The target was the MJ1316 RNA cyclic group end recognition domain-containing protein from Aciduliprofundum.

Target sequence: MVRKILNEYKWRQDRDFNLIEVHYIDRLSPRGYAILKGEDIEDMGDRFIFTKNGMIPYHRVIRILYDGKIIYEKTRGYHNKYSKKP

Starting nanobody, numbered sequentially along the chain: QVQLQESGGGLVQAGGSLRLSCAVSGSISEIDSTDWYRQAPGKQRELVASLLSDGITTYADSVKGRFTITRDNAKNTVYLQMNSLKPEDTAVYYCHAVILTADSGPLFKHYWGQGTQVTVSS

Predicted structure:
């Protein structure tokens, strides 16, 4: 879960949260997503990542990177319909 | 430039029903959630019902089985059907939504209606 991963990296003593990048859906962007850096995250709420300029629902997150390495990637097509293909 | 307008409040006897409406208008790109809150005099505003963009609903324990939140996507309108009303349901009911506007870039913001009074007499 996105919230759990972000909280783990925020509070672990051996991690630098400033090395976090969150990639999230932005349908207005030519590449289809925008990037939120760990330094711009103010808080992790129940359903939203809070920033100075607004919020991002966790379900819009497609990837999380730490120090340039992917640590979370949203599984495409995951839900009951596709997991029960005939 | 997003506006939330509640309607459907009023006076009703205990055991009765009301249907609240919240019309959402403006330059809307996406709605993440729509919610109903209520605030009785001297109390904090409390969440009553939520409807998420994926269709998941949640309810406060005090209203489960009596209240139902629904959405008409064609009208951008959210409803709260309130059945078996009790005097303790008396409050101002507020529509709330988390909305992405065309002008806000990729970030969602909170929006609130002005509220509608529901009064349940014994």
């Amino acid at each position: 879960m996105v919230r759990k991963i972000l909280n783990e990296y925020k509070w672990r003593q051996d991690r630098d949260f400033n090395l976090i990048e969150v990639h999230y859906i932005d349908r207005l962007s030519p590449r289809g997503y925008a990037i939120l850096k760990g330094e711009d995250i103010e808080d992790m709420g129940d359903r939203f990542i809070f920033t100075k300029n607004g919020m991002i629902p966790y379900h819009r997150v497609i990837r999380i990177l730490y120090d340039g390495k992917i640590i979370y990637e949203k599984t495409r097509g995951y839900h009951n319909k596709y997991s029960k293909k005939p | 430039q997003v506006q939330l307008q509640e309607s459907g409040g009023g006076l009703v006897q205990a055991g009765g029903s009301l249907r609240l409406s919240c019309a959402v208008s403006g330059s809307i790109s996406e709605i993440d959630s729509t919610d109903w809150y209520r605030q009785a005099p001297g109390k904090q505003r409390e969440l009553v019902a939520s409807l998420l963009s994926d269709g998941i609903t949640t309810y406060a324990d005090s209203v489960k089985g009596r209240f139902t939140i629904t959405r008409d996507n064609a009208k951008n309108t959210v409803y709260l059907q309130m059945n078996s009303l009790k005097p303790e349901d008396t409050a101002v009911y507020y529509c709330h939504a988390v909305i992405l506007t065309a002008d806000s870039g990729p970030l969602f913001k909170h929006y609130w209606g002005q509220g509608t009074q529901v009064t349940v007499s014994s």

All structures and binding effects described here were predicted by computation, and none was measured.

## Mutant 1: S33L

The binder's Ser33, in CDR1, only grazed target Arg47. S33L was predicted to be unfavorable for binding, and the starting design remained the baseline. The mutant could not be placed reliably on the target, so no contacts explained the loss, although leucine may have been too bulky for the site.

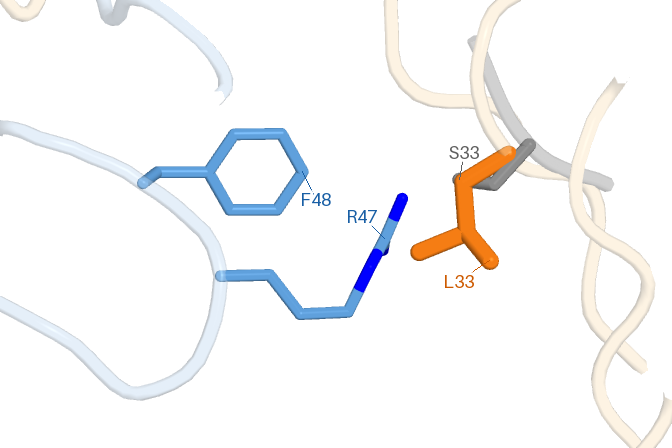
S33L overlaid on the earlier pose near target Arg47 and Phe48, with the old side chain gray, the new one orange and target residues blue. Here and below, any dashes link polar atoms that lie close in one sampled model; only those that persist from model to model count as bonds in the text.

## Mutant 2: D32L/S33Y

Both replacements lay in CDR1. Asp32 formed a salt bridge with target Arg47, packed against Pro57 and hydrogen-bonded to His59, while Ser33 lay at the edge of Arg47. In the D32L/S33Y variant, predicted recognition of the target was far poorer. No trustworthy pose emerged. Leucine could supply neither of the aspartate's polar interactions, but the large tyrosine may also have contributed.

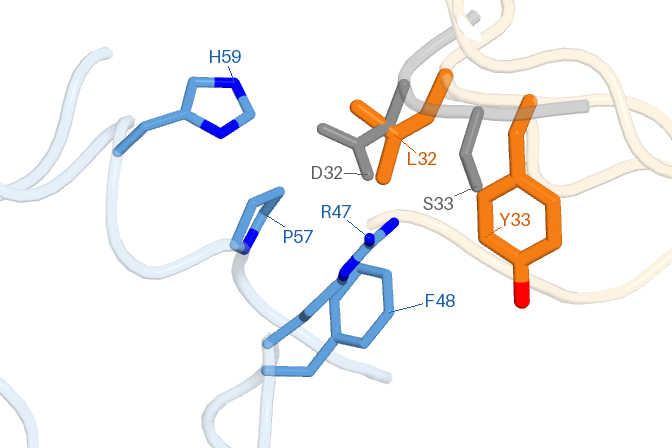
D32L/S33Y beside target Arg47, Phe48, Pro57 and His59.

## Mutant 3: E30W/P106D

Glu30 in CDR1 made salt bridges with target Arg27 and Arg60, and Pro106 in CDR3 rested against target Tyr24 and Asp26. With E30W/P106D, computed binding suffered severely. The position of the binder became uncertain. The pair removed a carboxylate from beside two arginines and put one near an aspartate, and either change could have been costly.

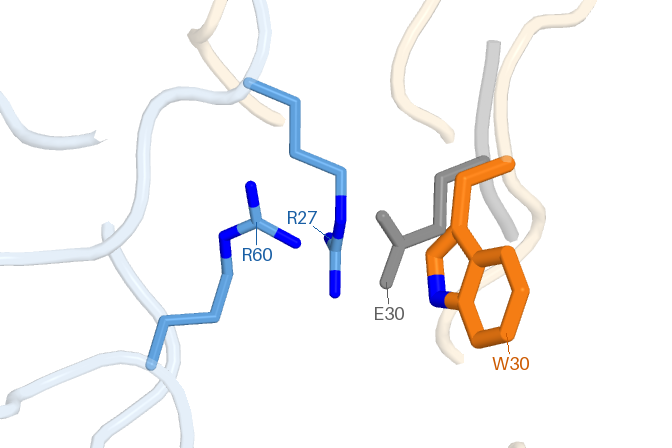
E30W superimposed on the earlier pose, with target Arg27 and Arg60.

## Mutant 4: F108G

Phe108 in CDR3 shared a main-chain hydrogen bond with target Met55 and packed against Pro57 and Arg60. Versus the baseline, the F108G variant was predicted to be by far the weaker binder. It had no well-defined pose. Glycine presumably both removed the ring's packing and loosened the backbone that paired with the target strand.

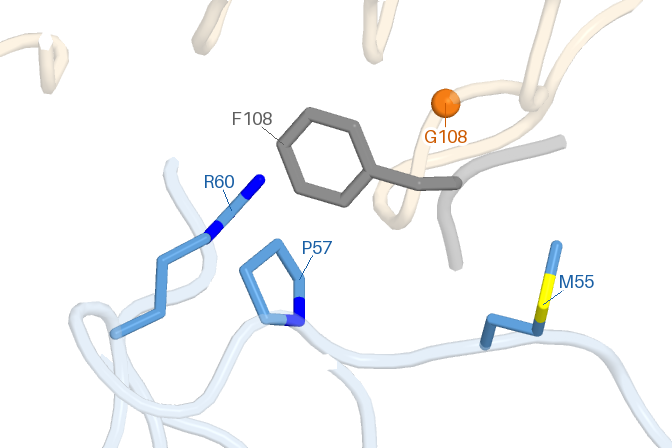
F108G beside target Met55, Pro57 and Arg60.

## Mutant 5: S53D

The binder's Ser53, in CDR2, made only marginal contact with target His59. The S53D mutant was expected to bind more avidly than the baseline, and took its place.

The pose shifted, and Asp53 formed salt bridges with target Arg27 and Arg60. Binder Asp32 exchanged target Arg47 for Arg60 as its partner, while binder Asp35 and Tyr37 engaged Arg47 through a salt bridge and a hydrogen bond, respectively. Binder Pro106 left target Asp26. The gain probably reflected better charge pairing across all three arginines.

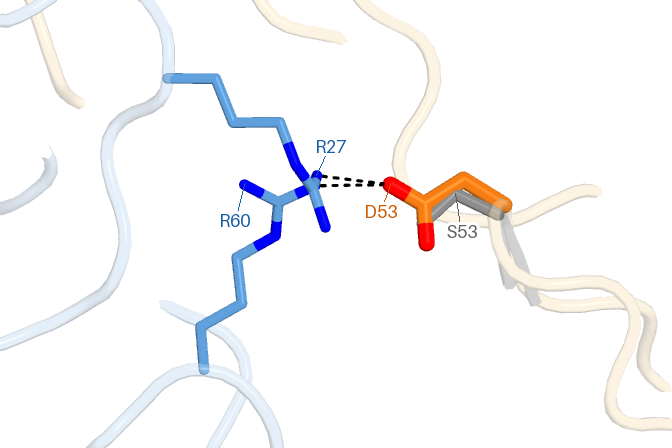
S53D with target Arg27 and Arg60, the old binder laid onto the new pose.

## Mutant 6: L100M

Leu100 in CDR3 brushed target Leu28. L100M was predicted to be favorable for binding and was carried forward. Met100 itself touched target Asp26 and Leu28 only lightly. Elsewhere, binder Pro106 gained packing against target Ala34 and binder His110 against target Phe48, although binder Glu30 drew near the like-charged target Asp26. The flexible, unbranched methionine may have let CDR3 settle more closely.

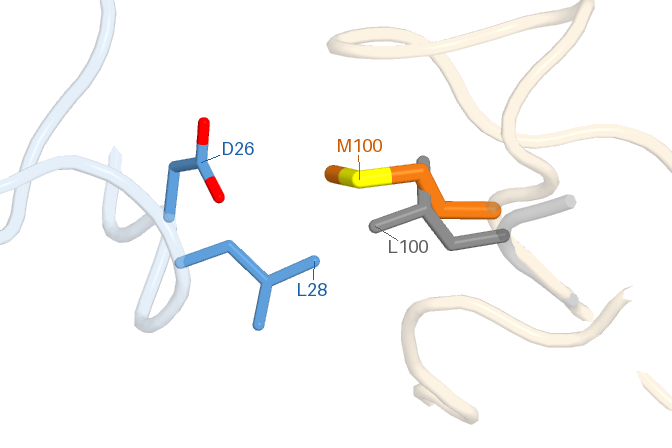
L100M near target Asp26 and Leu28.

## Mutant 7: H110Q

His110 in CDR3 lay against target Phe48 and Met55. In the H110Q variant, modelled recognition was better, and this design became the baseline. Gln110 packed against the same residues, so the contacts did not account for the gain. A flexible side chain may simply have fitted this nonpolar surface more easily than a ring.

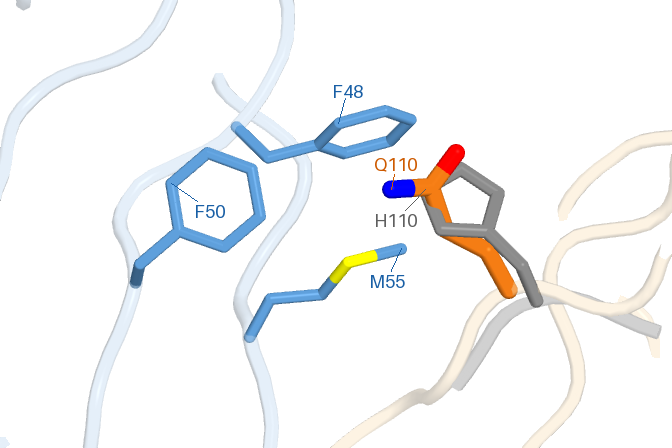
H110Q beside target Phe48, Phe50 and Met55.

## Mutant 8: D32Q/D53W

Binder Asp32 now packed against target Pro57, His59 and Arg60, with a hydrogen bond to His59 and a salt bridge to Arg60. Binder Asp53 paired with target Arg27 and Arg60. On combining D32Q and D53W, predicted binding suffered.

Both new residues hydrogen-bonded to target His59; Gln32 also packed against Phe48 and Pro57, and Trp53 against His59. However, the salt bridges at both positions were gone, as was the hydrogen bond from binder Tyr37 to target Arg47. Neutral contacts apparently could not make up for the lost charges.

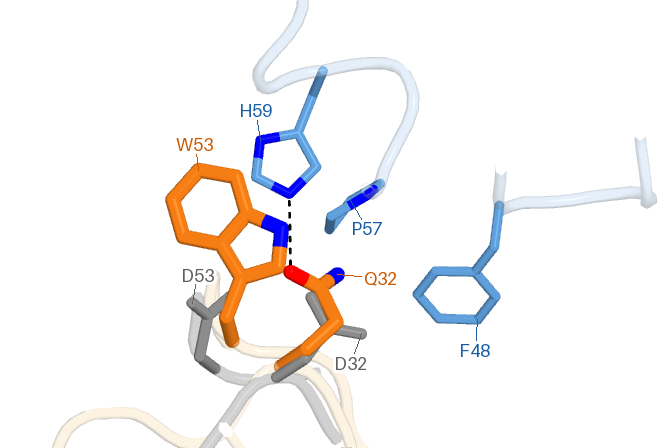
D32Q/D53W with target Phe48, Pro57 and His59, the old binder overlaid on the new pose.

## Mutant 9: T34E

The binder's Thr34, in CDR1, had no persistent contact with the target. The T34E variant was predicted to be about as good a binder as the baseline and was not retained. Glu34 likewise found no partner, suggesting that added negative charge was of little use without a basic residue in reach.

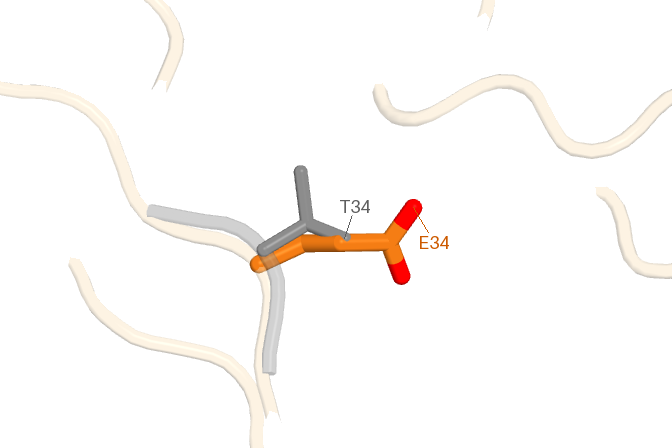
T34E, with no target residue close enough to be drawn.

## Mutant 10: F108A

Phe108 packed against target Met55, Pro57 and Arg60 while keeping its main-chain bond to Met55. The F108A mutant was expected to bind less avidly than the baseline. Ala108 preserved the hydrogen bond but none of the packing. Binder Pro106 lost its backbone bond to target Tyr24, although it and Leu107 now leaned on that residue. Backbone pairing therefore seemed insufficient without the ring.

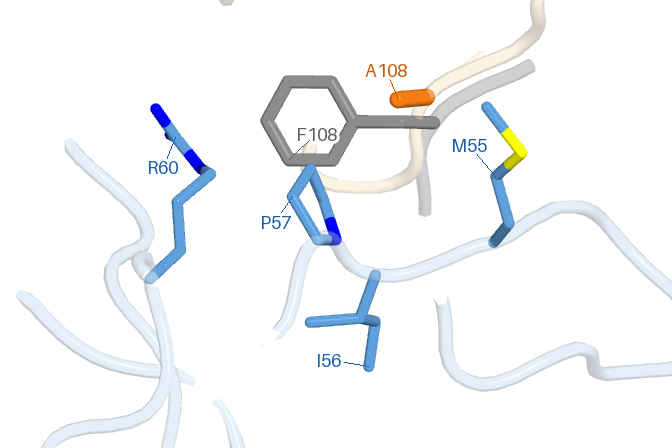
F108A beside target Met55, Ile56, Pro57 and Arg60.

## Mutant 11: P106M

Pro106 hydrogen-bonded through its backbone to target Tyr24 and packed against target Ala34. P106M was computed to be unfavorable for binding. Met106 kept the hydrogen bond but lay against target Asp26 instead of Ala34. That was probably a poorer match for a nonpolar side chain, and the loop may also have missed proline's rigidity.

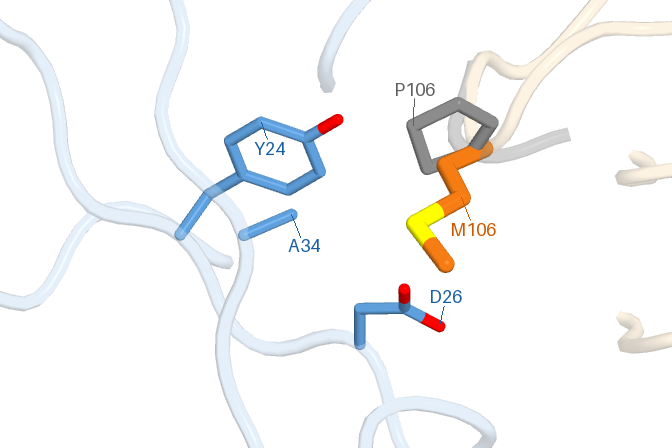
P106M among target Tyr24, Asp26 and Ala34.

## Mutant 12: K109R

Lys109 in CDR3 skimmed target Asn53, Gly54 and Met55. In the K109R variant, predicted recognition was essentially intact, and the baseline was kept. Arg109 added a hydrogen bond to the backbone of target Asn53. Such a bond at the rim may have done little more than replace one to water.

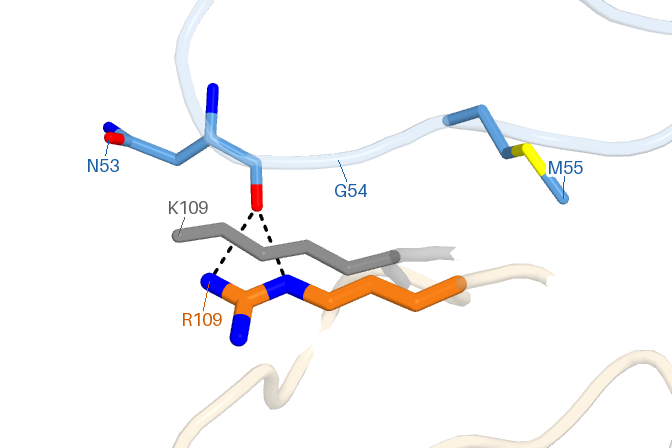
K109R near target Asn53, Gly54 and Met55.

## Mutant 13: D32T/F108Y

Binder Asp32 and Phe108 both contacted target Pro57 and Arg60, with Asp32 also bonded to His59 and Phe108 to Met55. With D32T/F108Y, modelled binding deteriorated sharply.

Thr32 hydrogen-bonded to target His59 and packed against it, but made no salt bridge. Tyr108 kept its contacts with target Met55 and Pro57, yet hydrogen-bonded to Arg60 instead of packing against it. Weaker engagement of that arginine was a plausible cause, though the two replacements could not be separated.

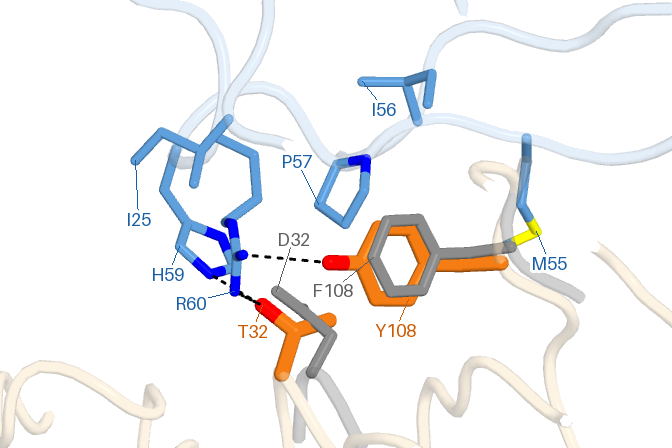
D32T/F108Y with target Ile25, Met55, Ile56, Pro57, His59 and Arg60.

## Mutant 14: E30K/F108V

Glu30 bridged to target Arg27 and Arg60 but also sat close to Asp26, and Phe108 covered target Met55, Pro57 and Arg60. Versus the baseline, the E30K/F108V variant was predicted to be much the weaker binder.

Lys30 placed a positive charge beside target Arg27. Val108 kept the main-chain bond and packed against target Phe48, Met55 and Pro57, but no longer against Arg60. Binder Asp32 and Val98 also lost packing. Repulsion and the missing ring may both have contributed.

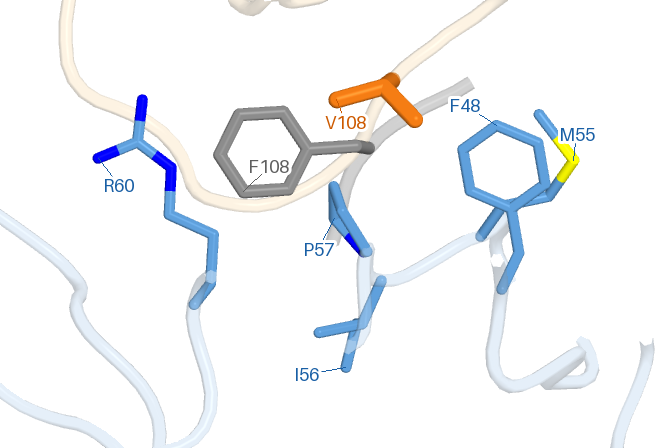
F108V among target Phe48, Met55, Ile56, Pro57 and Arg60.

## Mutant 15: P106V/L107I

In CDR3, Pro106 contacted target Tyr24 and Ala34, and Leu107 packed against target Asn53, Gly54 and Ile56. The P106V/L107I mutant was expected to bind far less avidly than the baseline.

Ile107 retained leucine's partners, but Val106 lost the backbone hydrogen bond and hardly reached target Tyr24. Binder Gln110 also lost its packing against target Phe48. Two adjacent β-branched residues may have altered the shape of the loop.

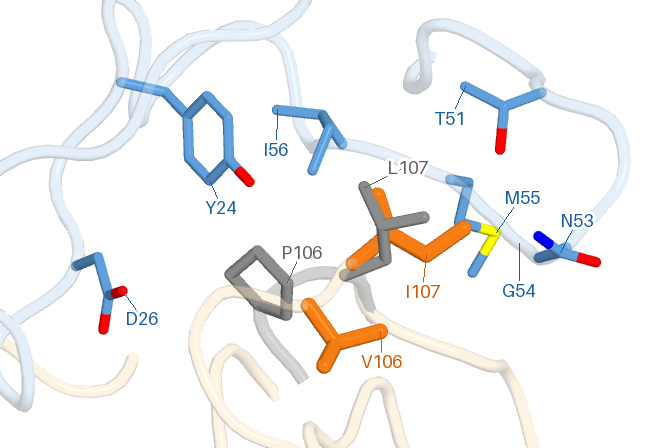
P106V/L107I with target Tyr24, Asp26, Thr51 and Asn53 through Ile56.

## Mutant 16: S50Q/F108A

The binder's Ser50, in CDR2, lightly touched target Arg47, while Phe108 lay across target Met55, Pro57 and Arg60. S50Q/F108A was predicted to be unfavorable for binding. Gln50 remained peripheral, and Ala108 kept only its contacts with target Met55. Because F108A alone had fared similarly, loss of the ring was the likely cause, with no evident rescue by glutamine.

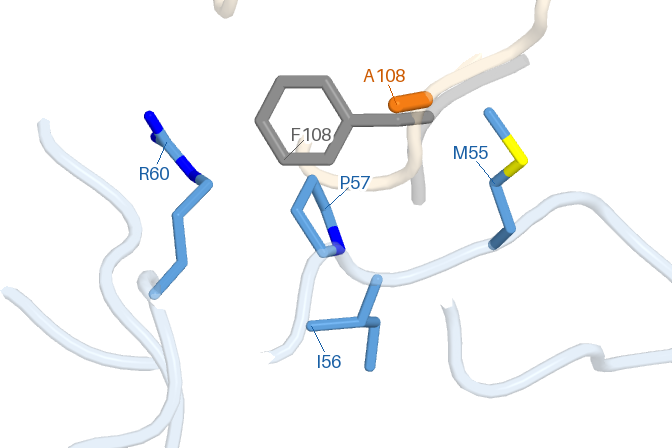
F108A with target Met55, Ile56, Pro57 and Arg60.

## Mutant 17: L107Y

Leu107 rested on target Asn53, Gly54 and Ile56. In the L107Y variant, computed recognition was about the same, so leucine stayed. Tyr107 kept those contacts and extended to target Leu36 and Thr51, while binder Pro106 came away from target Ala34. The site evidently had room for a ring, but the gain and loss may have offset each other.

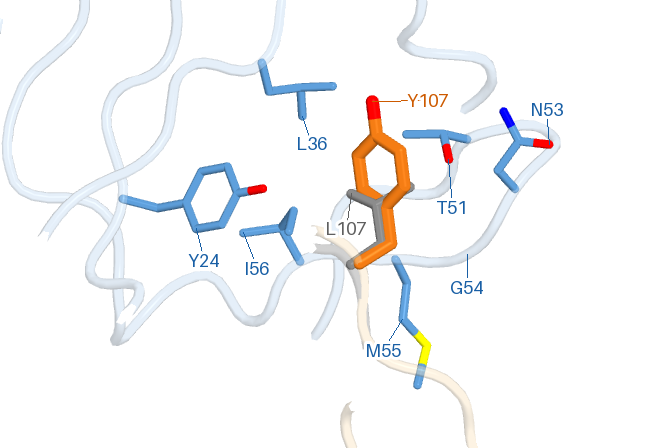
L107Y with target Tyr24, Leu36, Thr51 and Asn53 through Ile56.

## Mutant 18: E30L/A102P

Glu30 lay between its salt-bridge partners, target Arg27 and Arg60, and the like-charged Asp26. Ala102 in CDR3 had no stable target contact. With E30L/A102P, predicted binding improved, and both replacements entered the baseline.

Leu30 only grazed target Arg27, Leu28 and Arg60, Pro102 made no lasting contact, and binder Gln110 lost its packing against target Phe48. The contacts thus gave no clear explanation. With binder Asp53 serving both arginines, Glu30 may have become dispensable, and its removal could have relieved repulsion from target Asp26. Proline may instead, or also, have stiffened CDR3.

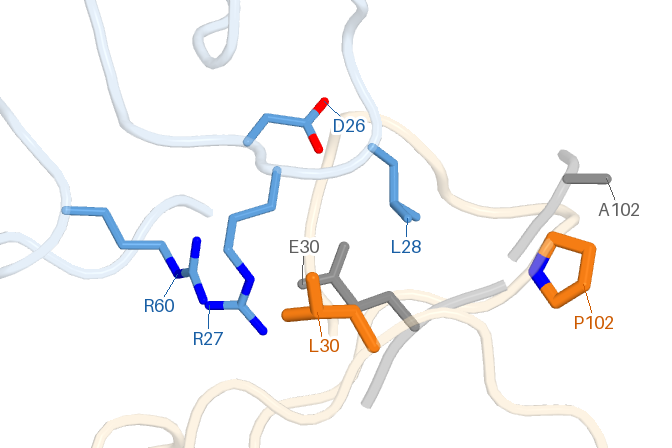
E30L/A102P with target Asp26, Arg27, Leu28 and Arg60.

## Mutant 19: K109R

In the new baseline, Lys109 made slight contact with target Asn53 and Met55. The K109R variant was predicted to be a roughly equally good binder and was not adopted. Arg109 again hydrogen-bonded to the backbone of target Asn53, so this bond appeared to be worth little in either background.

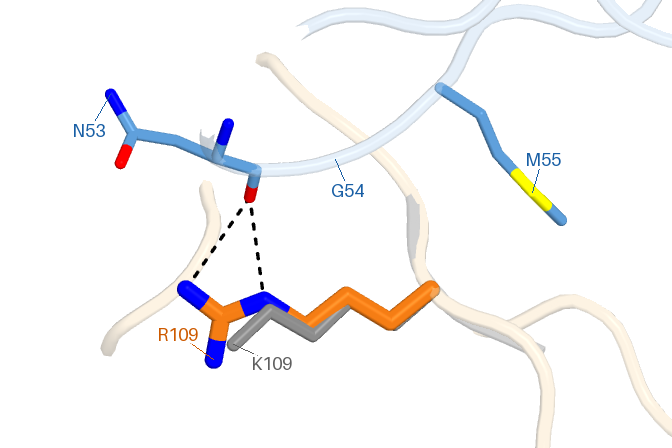
K109R beside target Asn53, Gly54 and Met55.

## What the predictions favored

The best design carried E30L/S53D/L100M/A102P/H110Q. It was predicted to bind far better than the starting nanobody, and its interface was modelled with confidence.

Final sequence: QVQLQESGGGLVQAGGSLRLSCAVSGSISLIDSTDWYRQAPGKQRELVASLLDDGITTYADSVKGRFTITRDNAKNTVYLQMNSLKPEDTAVYYCHAVIMTPDSGPLFKQYWGQGTQVTVSS

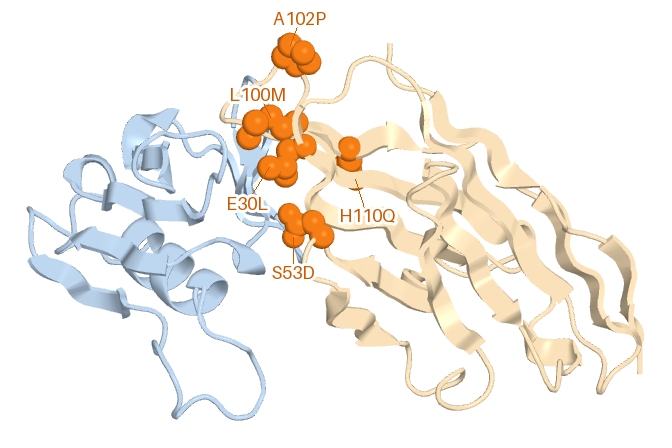
The whole final complex, with the target pale blue, the binder pale orange and the side chains that differ from the start as orange spheres.

The predictions favored carboxylates placed directly against the target's arginines: binder Asp53 against Arg27 and Arg60, Asp32 against Arg60 and His59, and Asp35, supported by Tyr37, against Arg47.

They also favored a closely fitted CDR3. Phenylalanine at binder position 108 combined a main-chain bond to target Met55 with packing on Met55, Pro57 and Arg60. Proline suited position 106, against target Tyr24 and Ala34, and either leucine or tyrosine suited 107. Binder His96, Val98 and Gln110 covered the nonpolar surface of target Phe48 and Met55. Flexible, uncharged side chains were preferred at 100 and 110, while Leu30 and Pro102 were supported only as a pair.

The changes to avoid were shrinking Phe108, replacing Pro106 and putting leucine at binder position 33. Removing the charge at 32 or 53, or placing lysine at 30, also accompanied predicted losses, though only in double mutants. An unpaired charge or an extra hydrogen bond at the rim brought no clear benefit.